The target is the STAS domain-containing protein from Geodermatophilaceae, and the binder is a 76-residue minibinder.

Target sequence: MTTSISTAHGAPLGGIDLVDGEDGPVLRLRGEIDTAAVAAWDAAGTSLDRAPVAVDVSGTTFLDCRGLRLLVRATEATRRTGRLPELRRPSRSVRRLVDLTGAAPLFATVA

Starting binder: SGRFAKYGEADLERFVEIYEGVSREELEELLEFAESFDLENLQFFAAVLRRLLEKLEGGEPTAEDVRRAFREVRNE

Here is the predicted structure of the unmutated complex.
């Protein structure tokens, strides 16, 4: 049983941020990527002029179709250049989600 | 001849492995995801999921349910 206590009256239990990587921007996911986390990312209006070359999900404890949709959209420009964005360190459940949705070919999965 | 003719038996067995036993609620969420994009491979996933949900009479899909849906879509 998980008690869904808002830490800031609706604040997300996880987050999405854009960090600098050696090879370009990396979209980093941490914690539970639920409706609140997606909404917070959208509200921040983060510019993706340089689309992420990778998505790091190593710190992610929950991801569903909603969050995955965000990841696919955020990395679209990278795919348009002919490069597969990396999906870094997916858990078993994230790998299952990627398979179930048909999104596996949209990423280069890295353990 | 169809737009999905490139999907063959290896793809069929992959779909069976993926969707056998998946709940209706989860299949509906997967369909919504696939429909969110205008990508050829996701349009195939969406078409198969639509057919599977349309024909599913109760419970979770069996391997035969998935095979039937896949083949019907591929042959359109």
């Amino acid at each position: 049983m998980t008690t869904s206590i808002s830490t800031a009256h609706g604040a997300p239990l996880g987050g999405i941020d854009l960090v600098d990587g050696e090879d370009g921007p990396v979209l980093r996911l941490r914690g539970e990527i639920d409706t609140a986390a997606v909404a917070a990312w959208d509200a921040a209006g983060t510019s993706l002029d340089r689309a992420p070359v990778a998505v790091d999900v190593s710190g992610t404890t929950f991801l569903d179709c909603r969050g995955l949709r965000l990841l696919v959209r955020a990395t679209e420009a990278t795919r348009r250049t002919g490069r597969l964005p990396e999906l870094r360190r997916p858990s078993r459940s994230v790998r299952r989600l990627v398979d179930l949705t048909g999104a596996a070919p949209l990423f280069a999965t890295v353990a | 001849s169809g737009r999905f003719a490139k999907y063959g038996e290896a793809d069929l067995e992959r779909f069976v492995e993926i969707y056998e036993g998946v709940s209706r609620e989860e299949l509906e969420e997967l369909l919504e995801f696939a429909e969110s994009f205008d990508l050829e491979n996701l349009q195939f996933f969406a078409a198969v999921l639509r057919r599977l949900l349309e024909k599913l009479e109760g419970g979770e899909p069996t391997a035969e349910d998935v095979r039937r849906a896949f083949r019907e879509v591929r042959n359109e």

Everything described here, from the structures and contacts to the effect of each mutation, is a plausible but unverified prediction from a structural model; nothing has been measured.

The first variant is F37M, in a loop of the binder. In the starting design, which serves as the first baseline, Phe37 packs against the target's Arg69, Val72 and Arg73. Checked in silico, F37M looks like a binder downgrade. Met37 still reaches the same three target residues, so the loss isn't in the list of partners. A flexible, non-aromatic chain may simply fill that space less well than a flat ring. The baseline keeps Phe37.

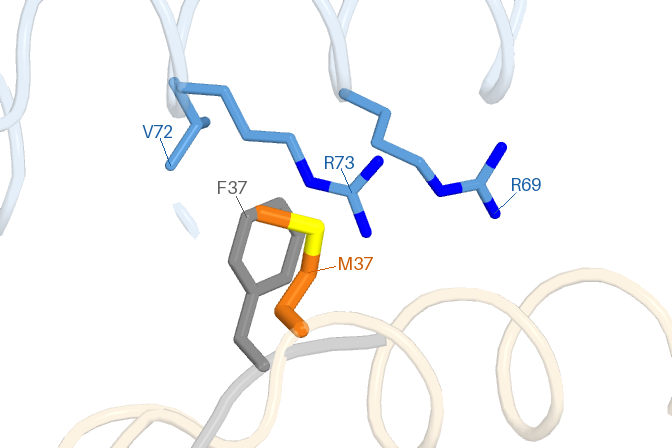
F37M on the binder, with the old side chain in gray, the new one in orange and the target's Arg69, Val72 and Arg73 in blue. The close-ups each come from a single predicted structure, whose polar contacts are dashed; the discussion ignores those that don't recur across predictions.

Next comes F45R, in the binder's third helix. Phe45 packs on the target's Thr101 and Gly102. Regarding the target, the F45R variant is predicted to be a better binder than the baseline. Arg45 keeps both of those contacts and adds a hydrogen bond to the backbone of the target's Leu100. The binder's Tyr19 and Glu26 lose contacts with Leu100 and Arg96, yet the modelled balance is still favorable. A likely reason is that arginine is long and polar enough to pack and hydrogen-bond at once. F45R joins the baseline.

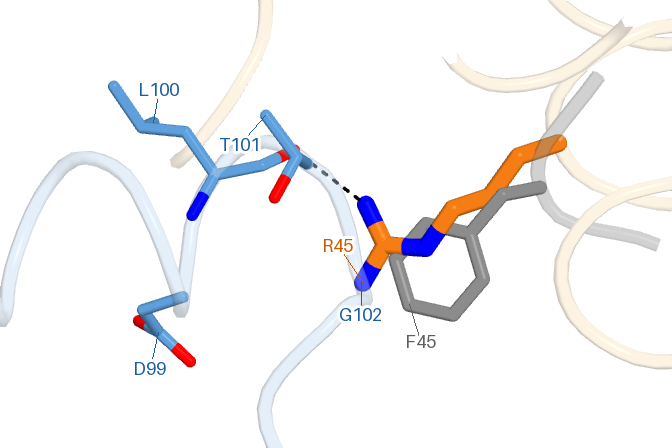
F45R on the binder, with the target's Asp99, Leu100, Thr101 and Gly102.

The L39Y variant returns to the loop. Leu39 makes one contact, packing on the target's Leu106. In the event of L39Y, affinity for the target will probably increase. Tyr39 still packs on Leu106, and it also packs on and hydrogen-bonds to the target's Arg79. The larger aromatic side chain probably helps by covering more of the target than leucine can. L39Y is carried forward.

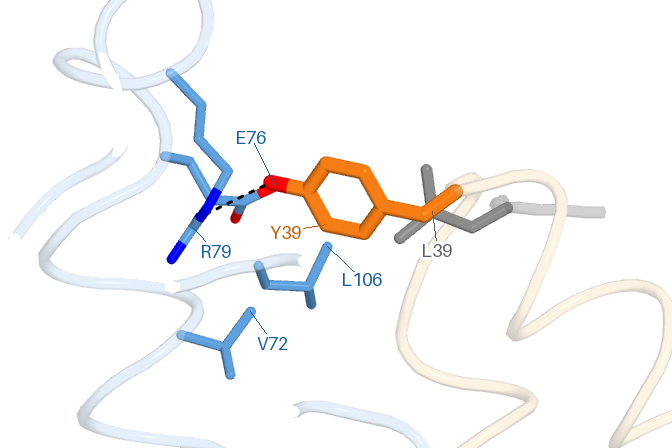
L39Y on the binder, with the target's Val72, Glu76, Arg79 and Leu106.

One position earlier in the same loop is D38S. Asp38 has no steady contact with the target. D38S is predicted to be binding-neutral. Ser38 has no steady contact either, and the small shifts elsewhere, one contact gained by Leu30 and one lost by Phe37, seem to offset each other. Removing a negative charge here probably matters little because nothing on the target depends on it. The baseline stays as it is.

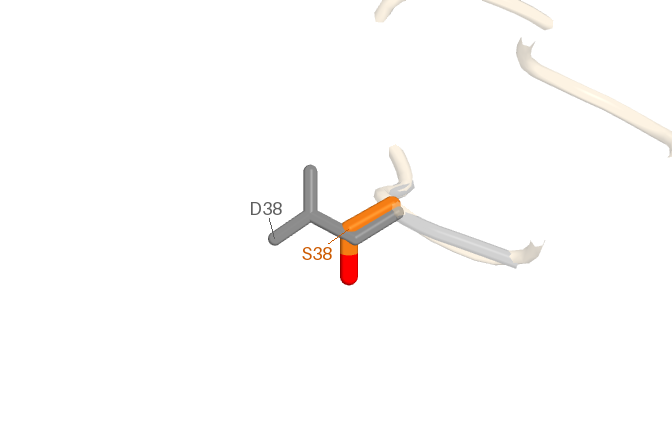
D38S on the binder, where no target residue lies close enough to be drawn.

Now three mutations arrive together: E29G+F33L+R45K. Glu29, in the second helix, only grazes the target's Cys65. Phe33, in the same helix, packs on Cys65, Leu68, Arg69, Thr101 and Ala103. Arg45 packs on Thr101 and Gly102 and hydrogen-bonds to the backbone of Leu100. Checked in silico, the combination looks like a large binder downgrade. Leu33 loses Ala103, Lys45 loses the hydrogen bond, and the binder's Ser36 loses its hydrogen bond to Arg69. Leucine is smaller than phenylalanine and lacks its ring, which may leave the contact surface underfilled, but the variant can't say how much each mutation costs. None is kept.

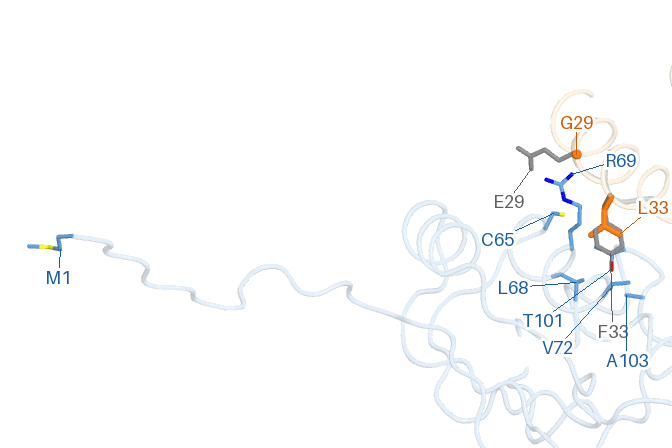
F33L and E29G on the binder, with the target's Met1, Cys65, Leu68, Arg69, Val72, Thr101 and Ala103.

Y19W is in the first helix. In the current baseline Tyr19 makes only marginal contact with the target's Leu100. Regarding the target, the Y19W variant is predicted to be about as good a binder as the baseline. Trp19 gains a hydrogen bond to the backbone of Leu100, with a few small changes elsewhere. Both side chains are large, aromatic and able to hydrogen-bond, which may be why the exchange makes little difference. Tyr19 stays.

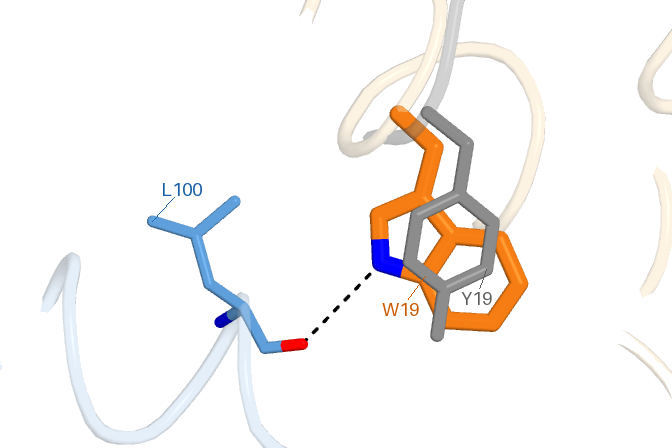
Y19W on the binder, with the target's Leu100.

The next variant is E29Y+F33L+L42F. Glu29 and Phe33 have the contacts already described, and Leu42, in the third helix, packs on the target's Gly102. In the event of E29Y+F33L+L42F, affinity for the target will probably decrease, and by a lot. The model no longer places the binder dependably, so there are no new contacts to interpret. Bulkier residues at 29 and 42 may crowd the interface, but the cause can't be assigned to any one mutation. The baseline is unchanged.

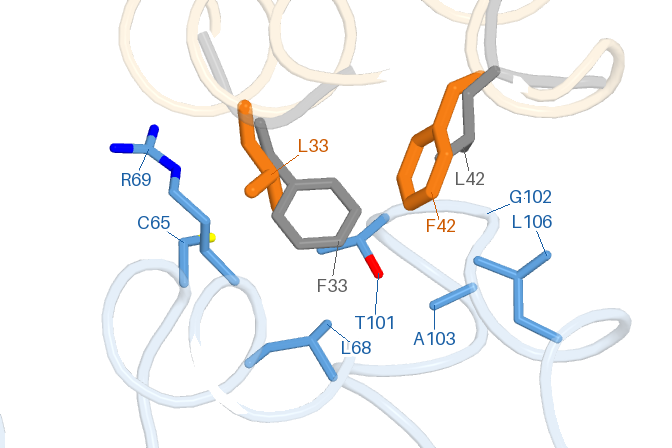
F33L and L42F on the binder, with the target's Cys65, Leu68, Arg69, Thr101, Gly102, Ala103 and Leu106.

E29S+F33L+L42Q changes the same three positions, starting from the same contacts, but puts small or polar residues at 29 and 42. E29S+F33L+L42Q is predicted to be a heavy loss for binding. Again the model settles on no reliable placement. Swapping greasy Leu42 for polar glutamine could contribute, as could the loss of the ring at 33, but the variant doesn't separate them. The baseline carries on without these changes.

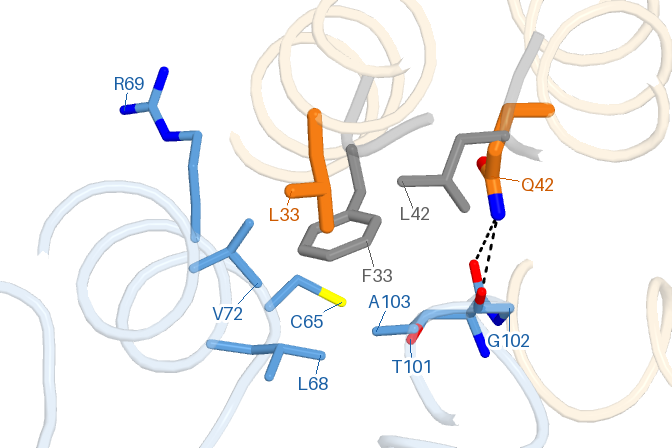
F33L and L42Q on the binder, with the target's Cys65, Leu68, Arg69, Val72, Thr101, Gly102 and Ala103.

I18T+A34Q+N41H spreads across all three helices. Ile18 packs on the target's Leu100, Ala34 has no steady contact, and Asn41 hydrogen-bonds to the backbone of Gly102. Checked in silico, the trio looks like a binder upgrade. Thr18 still packs on Leu100. Gln34 gains a hydrogen bond to the backbone of Thr101, and His41 keeps the bond to Gly102 while also packing on Pro105 and Leu106. There are losses too, including a salt bridge between the binder's Arg14 and the target's Asp99, and Arg45's hydrogen bond to Leu100. Larger side chains at 34 and 41 plausibly help by reaching more of the target, though the three effects can't be separated. All three mutations enter the baseline.

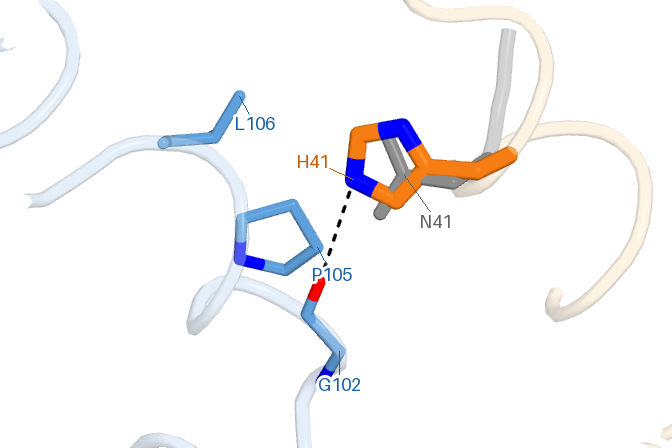
N41H on the binder, with the target's Gly102, Pro105 and Leu106.

L42N tests position 42 alone. Leu42 packs on the target's Gly102. Regarding the target, the L42N variant is predicted to be a far worse binder than the baseline. Asn42 loses that packing and only skims Thr101, while the binder's Tyr19, Phe33 and Tyr39 each give up a contact as well. A polar side chain is probably a poor substitute for a hydrophobic one in this spot. Leu42 stays.

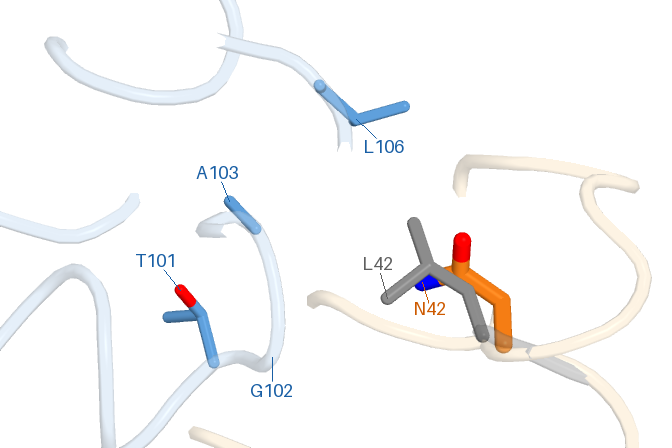
L42N on the binder, with the target's Thr101, Gly102, Ala103 and Leu106.

E32R flips a charge in the second helix. Glu32 has no steady contact with the target. In the event of E32R, affinity for the target will probably stay put. Arg32 comes just within range of the target's Arg69, and two positive charges have little to offer each other. The baseline retains Glu32.

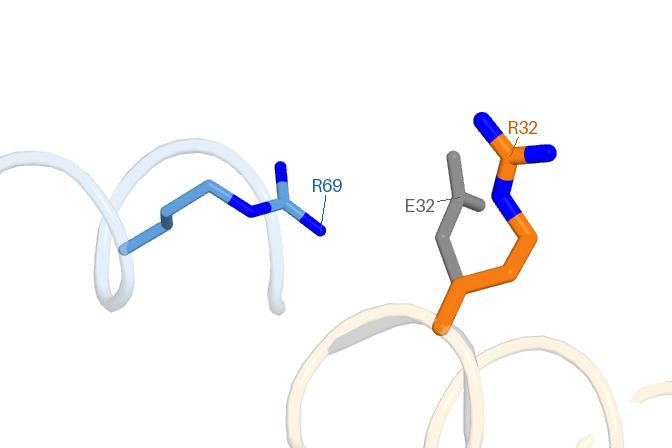
E32R on the binder, with the target's Arg69.

Y19R+Y39F+L42I comes next. Tyr19 now packs on the target's Leu100 and hydrogen-bonds to its backbone. Tyr39 packs on Glu76, Arg79 and Leu106, with hydrogen bonds to the first two, and Leu42 packs on Gly102. Y19R+Y39F+L42I is predicted to be a large loss for binding. Arg19 has no steady contact, Phe39 keeps only Leu106, and Ile42 still packs on Gly102. Replacing an aromatic residue with a charged one at 19 may hurt, but the blame can't be divided with confidence. The baseline stands.

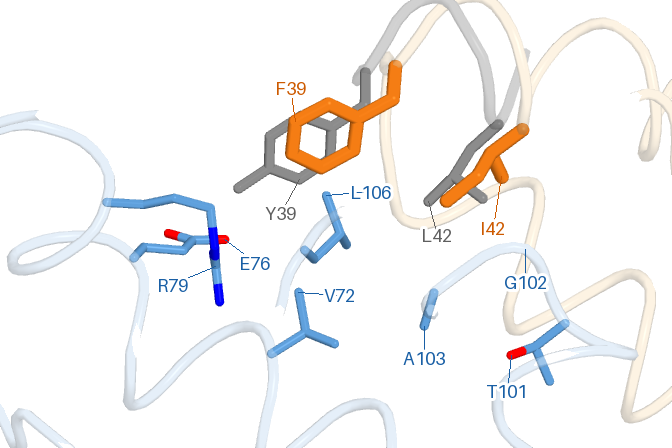
Y39F and L42I on the binder, with the target's Val72, Glu76, Arg79, Thr101, Gly102, Ala103 and Leu106.

E32A revisits position 32, where Glu32 touches nothing steadily. Checked in silico, E32A looks like a wash. Ala32 merely brushes the target's Arg69. With so little contact from any residue tried here, the side chain probably has scant influence. Glu32 remains.

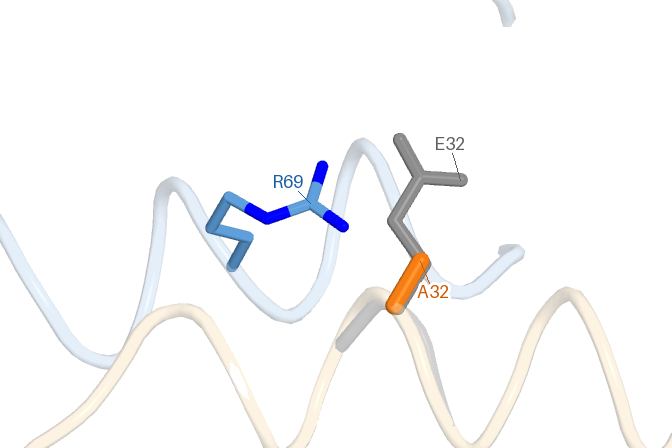
E32A on the binder, with the target's Arg69.

E29M+Q34M+Y39F follows. Glu29 grazes the target's Cys65, Gln34 hydrogen-bonds to the backbone of Thr101, and Tyr39 has the contacts with Glu76, Arg79 and Leu106 given above. Regarding the target, this variant is predicted to be about as good a binder as the baseline. Met29 still grazes Cys65, Met34 swaps the hydrogen bond for packing on Thr101, and Phe39 packs on Arg79 and Leu106 without hydrogen bonds. Retaining the aromatic ring at 39 may soften the loss of its hydroxyl, although the other mutations could be compensating. The baseline is not replaced.

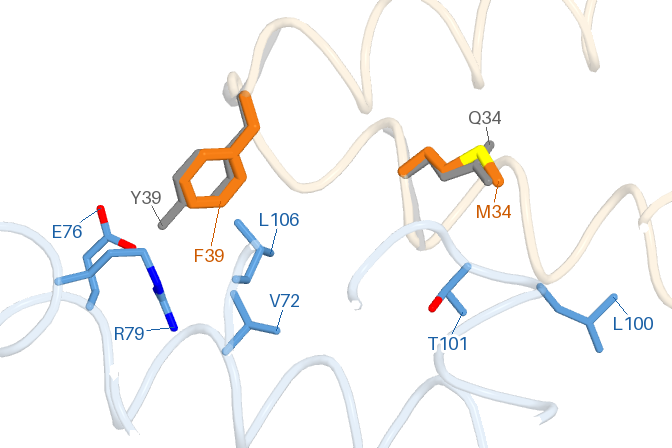
Y39F and Q34M on the binder, with the target's Val72, Glu76, Arg79, Leu100, Thr101 and Leu106.

F33W changes position 33 alone. Phe33 packs on the target's Cys65, Leu68, Arg69, Val72, Thr101 and Ala103. In the event of F33W, affinity for the target will probably stay put. Trp33 keeps all six contacts and adds a hydrogen bond to the backbone of Cys65. The contacts don't explain why that brings no gain, but one large aromatic side chain evidently can stand in for another in the model. Phe33 stays.

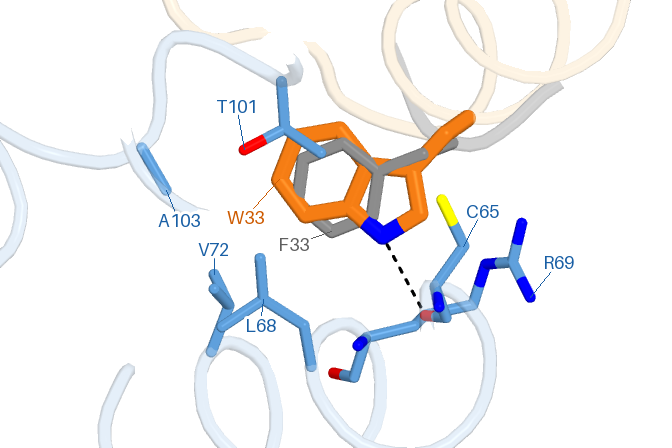
F33W on the binder, with the target's Cys65, Leu68, Arg69, Val72, Thr101 and Ala103.

Q34Y+F37V+Y39L alters three neighboring positions. Gln34 hydrogen-bonds to the backbone of Thr101, Phe37 packs on Arg69, Val72 and Arg73, and Tyr39 covers Glu76, Arg79 and Leu106. Q34Y+F37V+Y39L is predicted to be a severe loss for binding. Tyr34 keeps the hydrogen bond and adds packing on Thr101, but Val37 retains only Arg69 and Leu39 only Leu106. Losing two aromatic side chains probably strips away useful contact, though their shares can't be told apart. The baseline is unchanged.

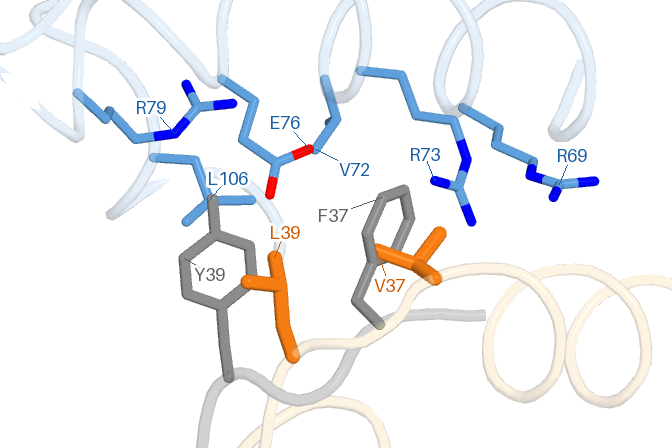
Y39L and F37V on the binder, with the target's Arg69, Val72, Arg73, Glu76, Arg79 and Leu106.

The overall best is therefore the starting design plus I18T, A34Q, L39Y, N41H and F45R, predicted to bind far better than the start.

Final binder: SGRFAKYGEADLERFVETYEGVSREELEELLEFQESFDYEHLQFRAAVLRRLLEKLEGGEPTAEDVRRAFREVRNE

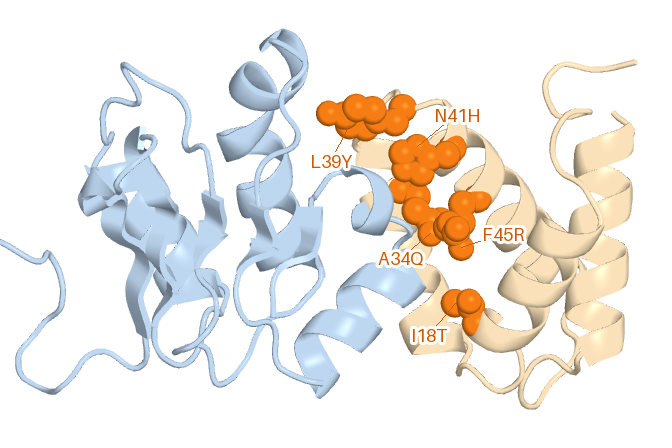
The whole final complex, with the target in pale blue, the binder in pale orange and the side chains that differ from the start as orange spheres.

For this target, the predictions favor a binder with large aromatic side chains at its center. Phe33 sits among Cys65, Leu68, Arg69, Val72, Thr101 and Ala103; tryptophan does about as well there, while every variant with leucine fares far worse, always alongside other mutations. Phe37 is best left aromatic, since methionine alone is a setback. Position 39 favors tyrosine over leucine near Arg79 and Leu106, and phenylalanine may be tolerated. Position 19 accepts tyrosine or tryptophan beside Leu100, while arginine appears only in a failing combination.

Leu42 should stay hydrophobic against Gly102, and asparagine is the clearest thing to avoid. Around it, side chains that can both pack and hydrogen-bond to the target's backbone look useful: arginine at 45 has support on its own, whereas histidine at 41 and glutamine at 34 improved the design only as part of a trio. Positions 32 and 38 have little say in binding, so they are better places to adjust other properties than to look for affinity.